# Editing an antibody Fv against an HCP-like protein: a residue-by-residue walkthrough

The surface covered here was a mostly helical face, with a loop running along one side. It was rich in lysine and tyrosine, with greasy residues between them and one glutamate near the middle. It belonged to an HCP-like protein from Rhizophagus irregularis, and the binder was an antibody Fv with a heavy chain (HC) and a light chain (LC).

Structures and outcomes alike were computed; no affinity was measured.

Target sequence: MYTADLGHNKAQYNLALMYKDGEGVEKDYNKTFEFSKRSAEGKYYRGVLQLGICYYEGIGTSVNKQKGYELIQEAKILEKRRTK

Starting design, both chains: VH: DVQLQESGPSLVKPSQTLSLTCSVTGDSVTSGHWSWIRKFPGNRLEYMGYVAKDGGAVYNPSLKSRISITRDTSKNQYYLDLNSVTTEDTATYYCANIGGSYWGQGTLVTVSA VL: DIVLTQSPATLSVTPGNSVSLSCRASQSIKQLLHWYQQKSHESPRLLIKFADILMSGIPSRFSGSGSGTDFTLSINSVETEDFGMYFCQQVVDDNYTFGGGTKLEIK

Modelled complex:
Amino acid sequence: MYTADLGHNKAQYNLALMYKDGEGVEKDYNKTFEFSKRSAEGKYYRGVLQLGICYYEGIGTSVNKQKGYELIQEAKILEKRRTK
Amino acid sequence: DVQLQESGPSLVKPSQTLSLTCSVTGDSVTSGHWSWIRKFPGNRLEYMGYVAKDGGAVYNPSLKSRISITRDTSKNQYYLDLNSVTTEDTATYYCANIGGSYWGQGTLVTVSA
Amino acid sequence: DIVLTQSPATLSVTPGNSVSLSCRASQSIKQLLHWYQQKSHESPRLLIKFADILMSGIPSRFSGSGSGTDFTLSINSVETEDFGMYFCQQVVDDNYTFGGGTKLEIK
């Protein structure tokens, strides 16, 4: 059961956004990618989405459009399961 | 926050080179992929091309013979050069990031004798 | 070349009614399509990425759907601030072409 870890994965997603936008921290796309990846490993759908976007657009990583698209589709599946 | 600002001439004569500058603040020109897009009279948008974060450029094939997109990392700027312009190149020119979340205000360039 | 055809070219609507705007691709682009709004004297504003992912800060009355060649932008209960141009953009290859646009105007 991963409900107890949801806040951690959401916090990692929020950190990814903070580093992407430079909100309260110096902008750092490598940390954007890293925290998106950690959030995605916990299957938080917004983390999976952000990781997919990182690969598709080359944010903190080399461009990989195939992997990016696959993650974006996975995020949509995860989002639908969350809302039923 | 990321801000983009176009600058350059508002009037260019036919056959000359149109040269525009995009100044980037709040982000590094080496950390992203940066595009030029233009909007013609009649509200049609045309994607012109981009410069990648590694410095390589990719161009719309219809413009490839006369377009150049470059950057200057020390000034945190990137540039559009469009050679041999005609009145059909009259448009509002925008700089934007490749993902489409950040756009400049746009600058109208008129090509007229 | 991937060609995006938007229809109708102009759509007149009374505020409060719902509308759907069409974007058709000349070949399958899966869900690799973005939607933009552009009001008079403003820069384009990103509404939707990847066919159906609503951007943060965009009202929930906007939604996108479609895959392959047929895509729809829906606006549920149009508000006066929604009038303007709408563009689709394919993001499949490195030539990120736009559709011809749909003008949404008050009836």
């Amino acid at each position: 059961m991963y409900t107890a870890d949801l806040g951690h994965n959401k916090a990692q997603y929020n950190l990814a956004l903070m580093y992407k936008d430079g909100e309260g921290v110096e902008k750092d796309y490598n940390k954007t990618f890293e925290f998106s990846k950690r959030s995605a490993e916990g299957k938080y759908y917004r983390g999976v989405l952000q990781l997919g976007i990182c690969y598709y657009e080359g944010i903190g990583t080399s461009v990989n459009k195939q992997k990016g698209y696959e993650l974006i589709q996975e995020a949509k599946i995860l989002e639908k399961r969350r809302t039923k | 926050d990321v801000q983009l600002q176009e600058s350059g001439p508002s009037l260019v004569k036919p056959s000359q080179t149109l040269s525009l500058t995009c100044s980037v603040t709040g982000d590094s020109v080496t950390s992203g992929h940066w595009s030029w897009i233009r909007k013609f009279p009649g509200n049609r948008l045309e994607y012109m091309g981009y410069v990648a974060k590694d410095g390589g450029a990719v161009y719309n094939p219809s413009l490839k013979s006369r377009i150049s997109i470059t950057r200057d990392t020390s000034k945190n700027q990137y540039y559009l050069d469009l050679n041999s312009v005609t009145t059909e190149d009259t448009a509002t020119y925008y700089c934007a990031n490749i993902g489409g979340s950040y756009w400049g205000q746009g600058t109208l360039v008129t090509v007229s004798a | 070349d991937i060609v995006l055809t938007q229809s109708p070219a102009t759509l007149s609507v009374t505020p409060g009614n719902s509308v759907s705007l069409s974007c058709r691709a000349s070949q399958s682009i899966k869900q690799l399509l973005h939607w933009y709004q552009q009001k008079s004297h403003e820069s384009p504003r990103l509404l939707i990425k990847f066919a159906d992912i609503l951007m943060s800060g965009i009202p929930s009355r906007f939604s996108g759907s479609g895959s392959g060649t047929d895509f729809t932008l829906s606006i549920n209960s149009v508000e006066t601030e929604d009038f303007g141009m709408y563009f689709c953009q394919q993001v499949v290859d490195d030539n990120y072409t736009f559709g011809g646009g749909t003008k949404l105007e008050i009836k």

Numbering runs sequentially along each chain as shown. In the starting model, HC covered target Lys27, Tyr29 and the loop from Gly58 to Val63. LC covered the helices: LC Asp52 and LC Asp94 formed salt bridges with target Lys76 and Lys65, LC Lys49 paired with target Glu57, and LC Phe50 lay against target Tyr56 and Ile72. Each design below was compared with the current lead, which at first was this starting design.

## 1. LC Ile53Leu

LC Ile53Leu: a worse binder, by prediction. The residue sits in CDR-L2, where Ile53 rested against target Leu49 and Lys76. Leu53 kept both contacts, but neighboring LC Asp52 lost its packing against Lys76. The two side chains are equally greasy, so the difference was probably one of shape. The lead stayed as it was.

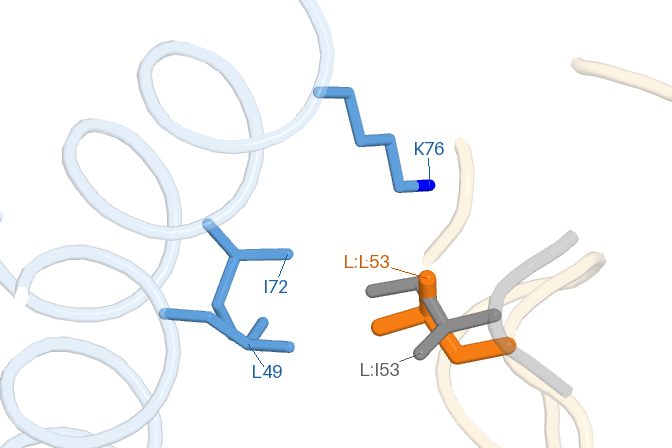
Close-up of LC Ile53Leu, with the old side chain in gray, the new one in orange and target Leu49, Ile72 and Lys76 in blue. Throughout, dashed lines are the polar contacts of just the one model drawn; the text counts only contacts that most of the models share.

## 2. HC Gly99Leu with LC Tyr96Asp

The variant with HC Gly99Leu and LC Tyr96Asp behaved as a badly compromised binder in the predictions. Gly99, in CDR-H3, had only grazed target Glu57, while Tyr96, in CDR-L3, hydrogen-bonded to target Lys65. The model gave no reliable placement for the new design. Leucine's added bulk may have been a problem, but the pair can't be separated. The lead was unchanged.

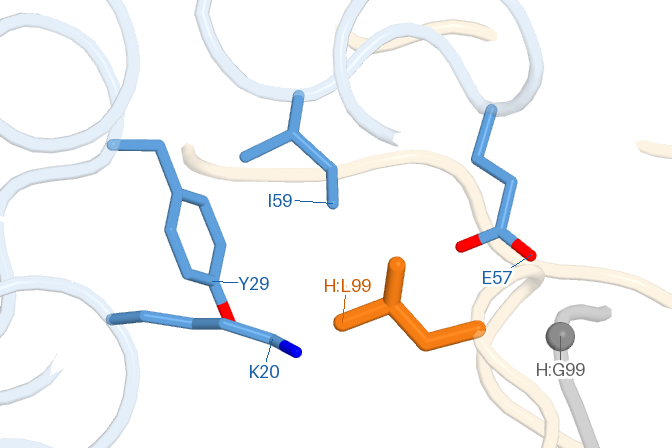
Close-up of HC Gly99Leu, with target Lys20, Tyr29, Glu57 and Ile59.

## 3. LC Asp93Pro

LC Asp93Pro was evaluated for its effect on binding to the target, and the predicted call is strongly unfavorable. Asp93, in CDR-L3, made only marginal contact with target Lys65. With proline the modelled complex lost its definition. Proline removed a negative charge near a lysine and is also a rigid residue; either could have contributed. The edit was dropped.

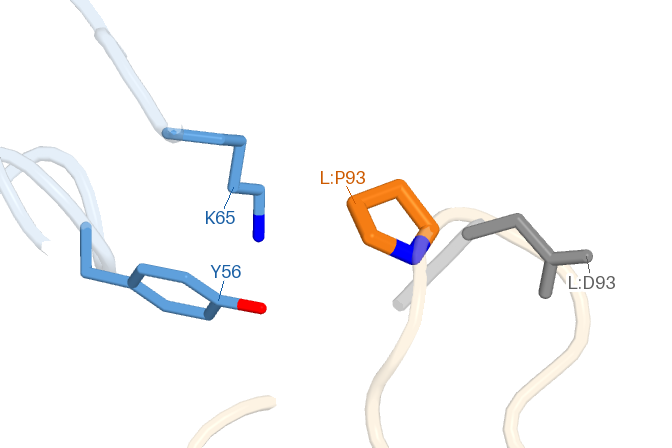
Close-up of LC Asp93Pro, with target Tyr56 and Lys65.

## 4. LC Lys30Trp with LC Phe50Tyr

Consequence of LC Lys30Trp plus LC Phe50Tyr: much weakened binding, as predicted. Lys30, in CDR-L1, had lain against target Tyr69. Phe50, in CDR-L2, had packed against target Tyr56 and Ile72, with its backbone hydrogen-bonded to Lys76. No trustworthy interface remained to compare. Tyrosine puts a polar hydroxyl on a greasy ring and tryptophan is far bulkier than lysine, but neither edit can be blamed alone. The lead held.

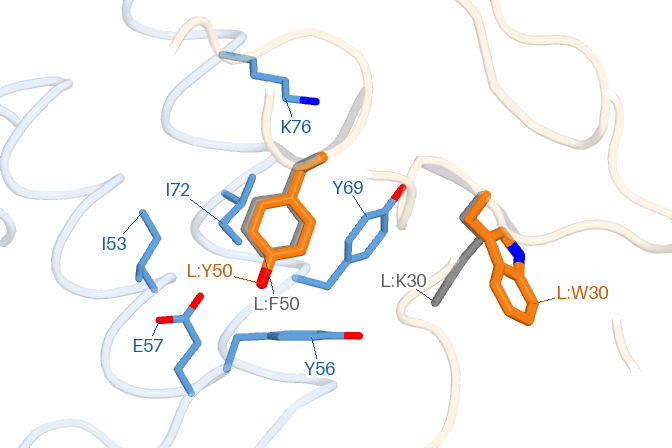
Close-up of LC Phe50Tyr and LC Lys30Trp, the variant laid onto the earlier design's pose, with target Ile53, Tyr56, Glu57, Tyr69, Ile72 and Lys76.

## 5. HC Tyr102Phe with LC Asp52Ser and LC Ile53Leu

Adding HC Tyr102Phe, LC Asp52Ser and LC Ile53Leu to the binder should make binding far weaker, according to the model. Tyr102, in CDR-H3, had just brushed target Asp21. Asp52 had held a salt bridge with target Lys76, which serine, being uncharged, cannot form. The model lost a dependable pose. Ile53Leu alone had been predicted less harmful than this trio, so the lost charge is a plausible extra cost, though not an isolated one. Nothing carried forward.

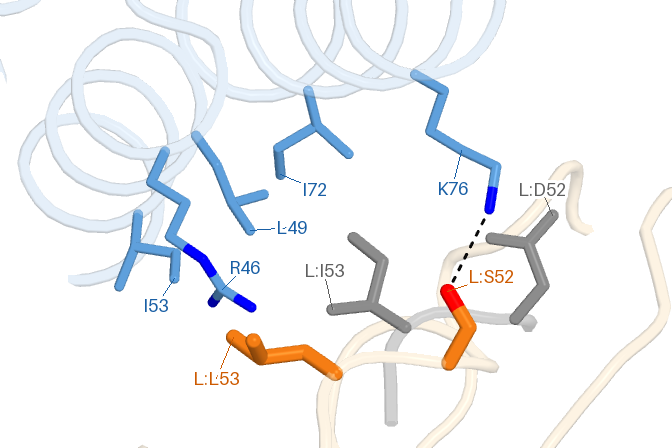
Close-up of LC Ile53Leu and LC Asp52Ser, with target Arg46, Leu49, Ile53, Ile72 and Lys76.

## 6. HC Gly26Ala with HC Gly99Arg

HC Gly26Ala with HC Gly99Arg: a much worse binder, by prediction. Gly26, in CDR-H1, had made a backbone hydrogen bond to target Lys27, and Gly99 again started with only slight contact to target Glu57. The new design had no well-defined pose. Arginine's charge would seem to suit a glutamate, so charge alone doesn't explain the result; added bulk at two glycines might. The lead stayed put.

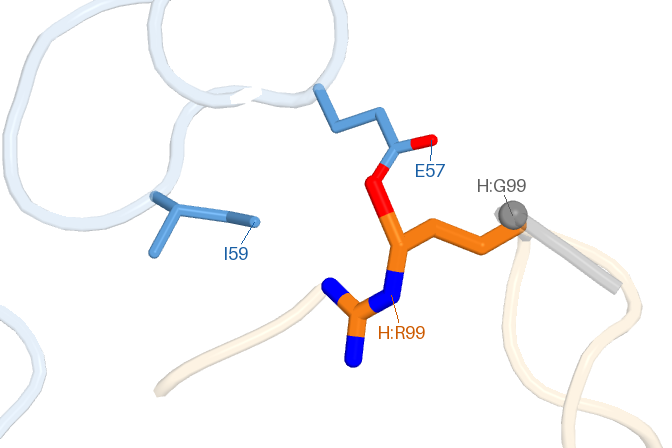
Close-up of HC Gly99Arg, with target Glu57 and Ile59.

## 7. LC Ile53Ser

Variant LC Ile53Ser behaved as a severely compromised binder in the predictions. This was the CDR-L2 position that had sat against target Leu49 and Lys76, and with serine the model no longer placed the binder reliably. Serine is small and polar, so it probably gave up the greasy contact that isoleucine had supplied beside Leu49. The lead was kept.

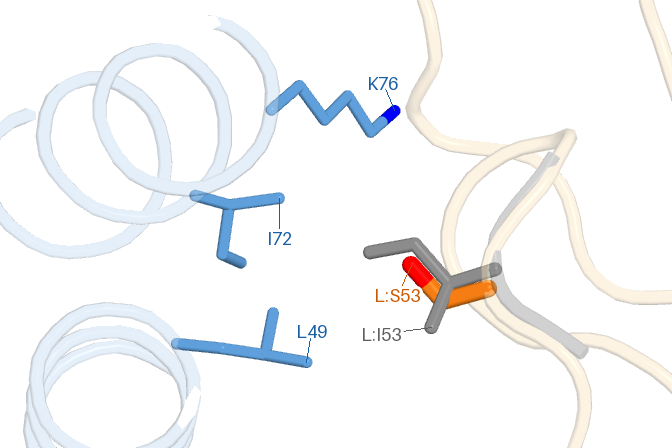
Close-up of LC Ile53Ser, with target Leu49, Ile72 and Lys76.

## 8. LC Leu32Ala

LC Leu32Ala was evaluated for its effect on binding to the target, and the predicted call is favorable. Leu32, in CDR-L1, had packed against target Tyr56 and Tyr69; Ala32 only skimmed them. Its neighbors took up the slack: LC Gln31 now packed on Tyr69, LC Val91 on Tyr56, and the LC Asp93 backbone hydrogen-bonded to Lys65. The smaller side chain probably left room for those contacts. This design became the current lead.

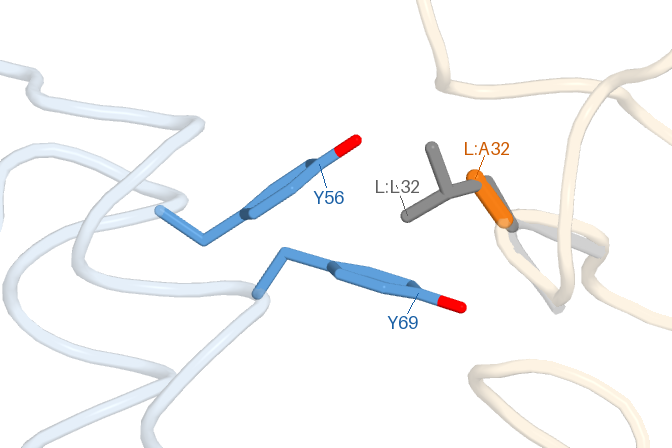
Close-up of LC Leu32Ala, with target Tyr56 and Tyr69.

## 9. LC Lys30Asn

Consequence of LC Lys30Asn: much weakened binding, as predicted. Asn30 still lay against target Tyr69, as Lys30 had. However, LC Gln31 lost its packing on that tyrosine, and the distant HC Gly26 lost its backbone bond to target Lys27. Asparagine is shorter than lysine, so it may have covered the ring less well, though that hardly explains the change in HC. The lead kept Lys30.

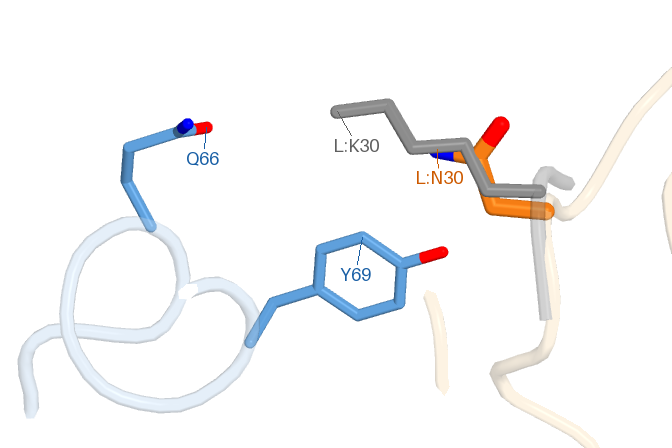
Close-up of LC Lys30Asn, with target Gln66 and Tyr69.

## 10. LC Ala32Ser with LC Phe50Leu

Adding LC Ala32Ser and LC Phe50Leu to the binder should make binding far weaker, on the model's evidence. Ala32 had only light contact with target Tyr56 and Tyr69, whereas Phe50 packed firmly against Tyr56 and Ile72. No dependable pose emerged. Leucine is greasy but lacks an aromatic ring to set against Tyr56, which may have mattered; the serine remains a possible contributor. Neither edit was kept.

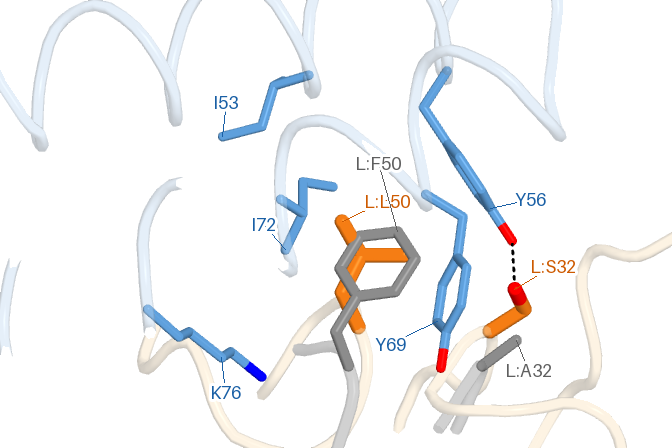
Close-up of LC Phe50Leu and LC Ala32Ser, with target Ile53, Tyr56, Tyr69, Ile72 and Lys76.

## 11. LC Lys30Glu

LC Lys30Glu: a worse binder, by prediction. Glu30 stayed against target Tyr69 just as Lys30 had, but LC Gln31 again lost its packing on that residue. Glutamate is also shorter than lysine, which may have reduced the cover over the tyrosine. The predicted loss was smaller than with asparagine, and the contacts don't show why. Lys30 stayed in the lead.

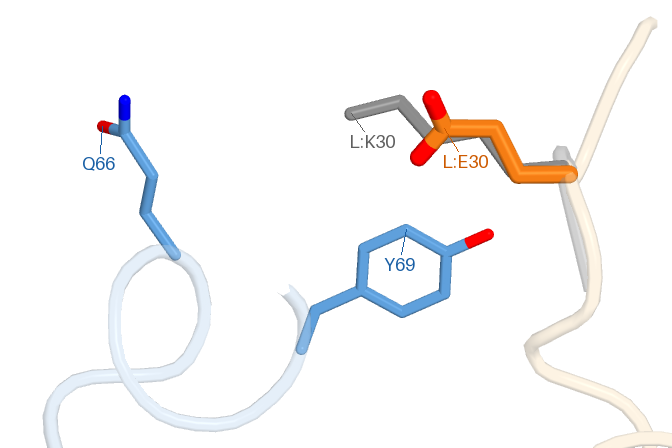
Close-up of LC Lys30Glu, with target Gln66 and Tyr69.

## 12. HC His33Tyr with HC Ile98Arg

The variant with HC His33Tyr and HC Ile98Arg behaved as an improved binder in the predictions. His33, in CDR-H1, had packed on target Val63; Tyr33 reached Gly58 as well. Ile98, in CDR-H3, had scarcely met target Glu57, while the Arg98 side chain hydrogen-bonded to that residue's backbone. A larger ring and a polar, positive side chain plausibly suited this area, but the credit can't be divided. Both edits entered the new lead.

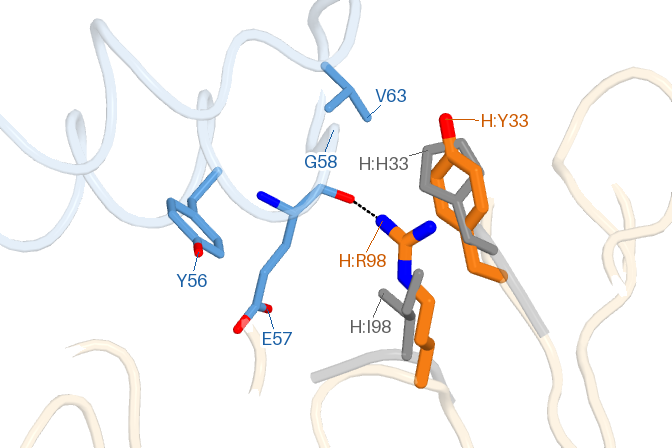
Close-up of HC His33Tyr and HC Ile98Arg, with target Tyr56, Glu57, Gly58 and Val63.

## 13. HC Val29Ile with LC Val92Gln

HC Val29Ile with LC Val92Gln was evaluated for its effect on binding to the target, and the predicted call is unfavorable. Val29, in CDR-H1, had no lasting target contact before or after. Val92, in CDR-L3, had made a backbone hydrogen bond to target Lys65; Gln92 was left with glancing contacts to Tyr56 and Lys65. HC Tyr33 also lost Gly58, and LC Val91 lost its packing on Tyr56. The larger, polar glutamine may have disturbed CDR-L3, but the edits weren't separated. The lead stood.

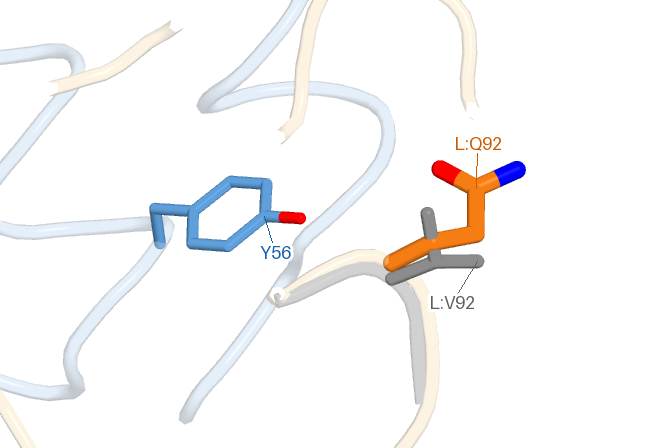
Close-up of LC Val92Gln, with target Tyr56.

## 14. HC Val58Tyr

Consequence of HC Val58Tyr: essentially preserved binding, as predicted. This CDR-H2 position had no stable target contact with either side chain, which fits a neutral result. Two contacts elsewhere did disappear, HC Tyr33 on Gly58 and the LC Asp93 backbone bond to Lys65, without a clear predicted cost. The edit was not carried forward.

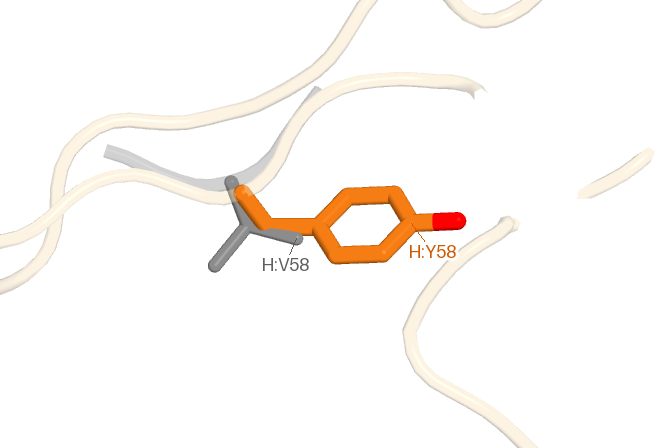
Close-up of HC Val58Tyr, with no target residue close enough to be drawn.

## 15. HC Asp27Tyr

Adding HC Asp27Tyr to the binder should make binding far weaker, the model suggested. Asp27, in CDR-H1, had formed a salt bridge with target Lys27 and both hydrogen-bonded to and packed on target Tyr29. Tyr27 kept only the packing on Tyr29. HC Ser31 lost its contact there too, while HC Arg98 moved its hydrogen bond from the Glu57 backbone to that of Tyr56. Losing the negative charge opposite a lysine was the likeliest cause. Asp27 stayed.

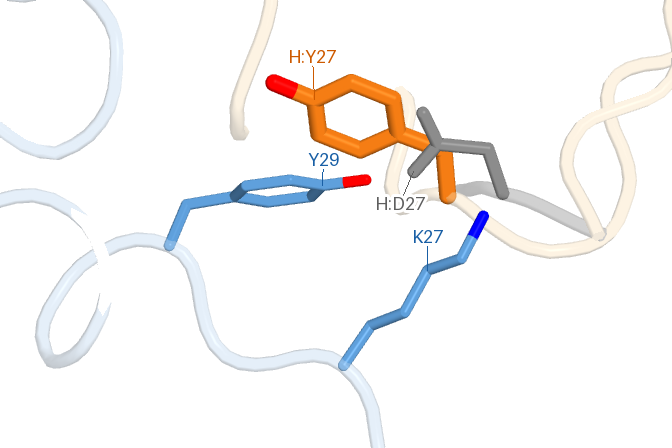
Close-up of HC Asp27Tyr, with target Lys27 and Tyr29.

## 16. HC Tyr33Arg with LC Phe50Gly

HC Tyr33Arg with LC Phe50Gly: a much worse binder, by prediction. Tyr33 had covered target Gly58 and Val63, and Phe50 had covered Tyr56 and Ile72. The variant had no convincing modelled interface. Both edits removed an aromatic ring from beside greasy target residues, which probably hurt, but their shares are unknown. The lead kept both rings.

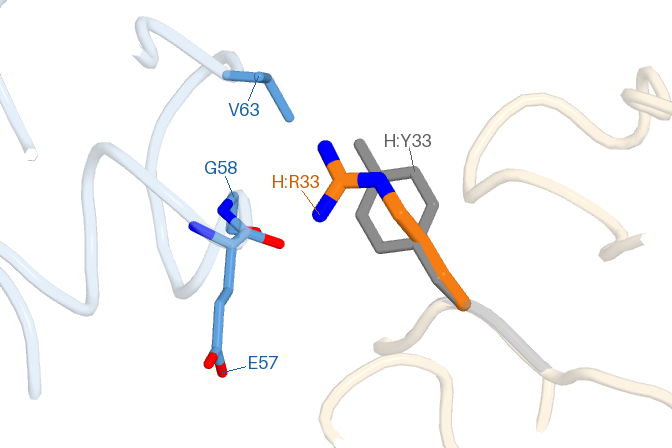
Close-up of HC Tyr33Arg, the variant laid onto the earlier design's pose, with target Glu57, Gly58 and Val63.

## 17. HC Ser31Leu with HC Gly32Ile and LC Leu33Val

The variant with HC Ser31Leu, HC Gly32Ile and LC Leu33Val behaved as an improved binder in the predictions. In CDR-H1, Leu31 kept Ser31's place against target Tyr29, and Ile32 added a contact there that Gly32 had lacked. LC position 33, in CDR-L1, had no steady target contact before or after. HC Asp27 also gained packing on target Lys27, though HC Gly26, Tyr33 and Arg98 lost their contacts with Lys27, Gly58 and Glu57 respectively. More greasy surface beside Tyr29 probably helped, but the trio was never split. All three edits entered the new lead.

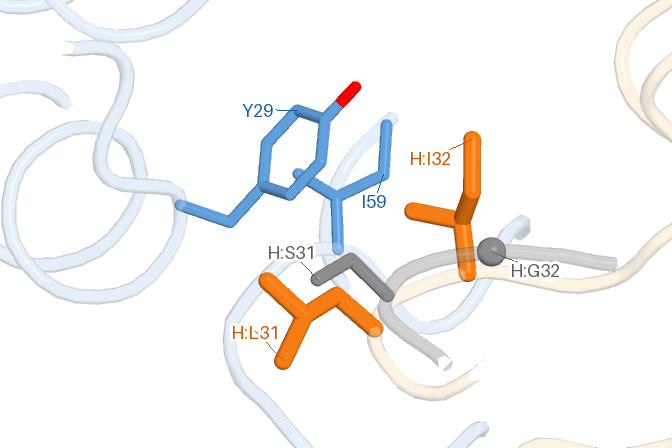
Close-up of HC Ser31Leu and HC Gly32Ile, with target Tyr29 and Ile59.

## 18. HC Tyr102Thr with LC Gln31Ser and LC Phe50Leu

HC Tyr102Thr with LC Gln31Ser and LC Phe50Leu was evaluated for its effect on binding to the target, and the predicted call is strongly unfavorable. Tyr102 had only brushed target Asp21 and Lys27; Thr102 had no steady contact. Gln31 had bonded to target Tyr69, Gln73 and Lys76, where Ser31 made only faint contact. Leu50 kept Tyr56 but lost Ile72 and the backbone bond to Lys76. LC Asp52 and Ile53 also lost their packing on Lys76. Two shorter LC side chains probably left that helix poorly covered, though no single edit can be blamed. The lead remained the design from the previous section.

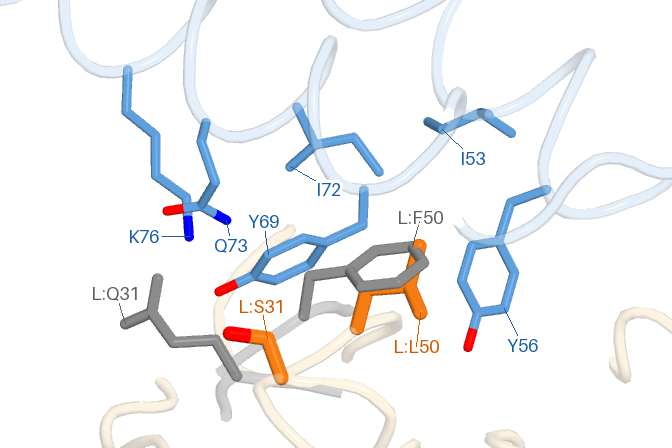
Close-up of LC Gln31Ser and LC Phe50Leu, with target Ile53, Tyr56, Tyr69, Ile72, Gln73 and Lys76.

## The best design

The overall best was the lead carrying LC Leu32Ala and Leu33Val, and HC Ser31Leu, Gly32Ile, His33Tyr and Ile98Arg. It was predicted to bind far better than the starting design.

Final design, both chains: VH: DVQLQESGPSLVKPSQTLSLTCSVTGDSVTLIYWSWIRKFPGNRLEYMGYVAKDGGAVYNPSLKSRISITRDTSKNQYYLDLNSVTTEDTATYYCANRGGSYWGQGTLVTVSA VL: DIVLTQSPATLSVTPGNSVSLSCRASQSIKQAVHWYQQKSHESPRLLIKFADILMSGIPSRFSGSGSGTDFTLSINSVETEDFGMYFCQQVVDDNYTFGGGTKLEIK

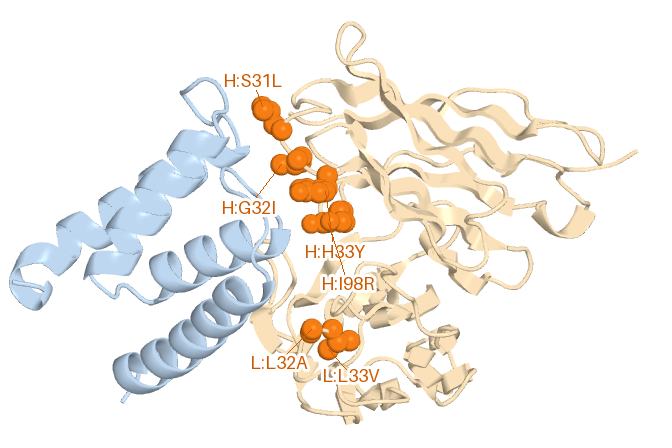
The whole final complex, with the target in pale blue, the binder in pale orange and the side chains that differ from the start as orange spheres.

## What this target wants from a binder

The predictions favored acids opposite the target's lysines. HC Asp27 facing Lys27 had the clearest support, since changing it alone was costly. LC Asp52 facing Lys76 fit the same idea but was only changed alongside other edits, and LC Asp94 facing Lys65 was never varied.

On the helices, they favored isoleucine at LC 53: leucine was worse and serine much worse. They also favored keeping lysine at LC 30 beside Tyr69, and a small alanine at LC 32. An aromatic phenylalanine at LC 50 looked important, as every design that changed it did far worse, but each also carried another edit. The same doubt applies to LC Gln31.

Near Tyr29 and the Gly58 to Val63 loop, greasy residues at HC 31 and 32 and tyrosine at HC 33 appeared in improved designs, always in combination. Arginine at HC 98 came with one of those gains, but its hydrogen bond was absent from the final model, so its role is uncertain.

The predictions advised against proline at LC 93 and, less certainly, against bulky side chains at HC Gly99. HC 58 looked tolerant, with little to gain from tyrosine there.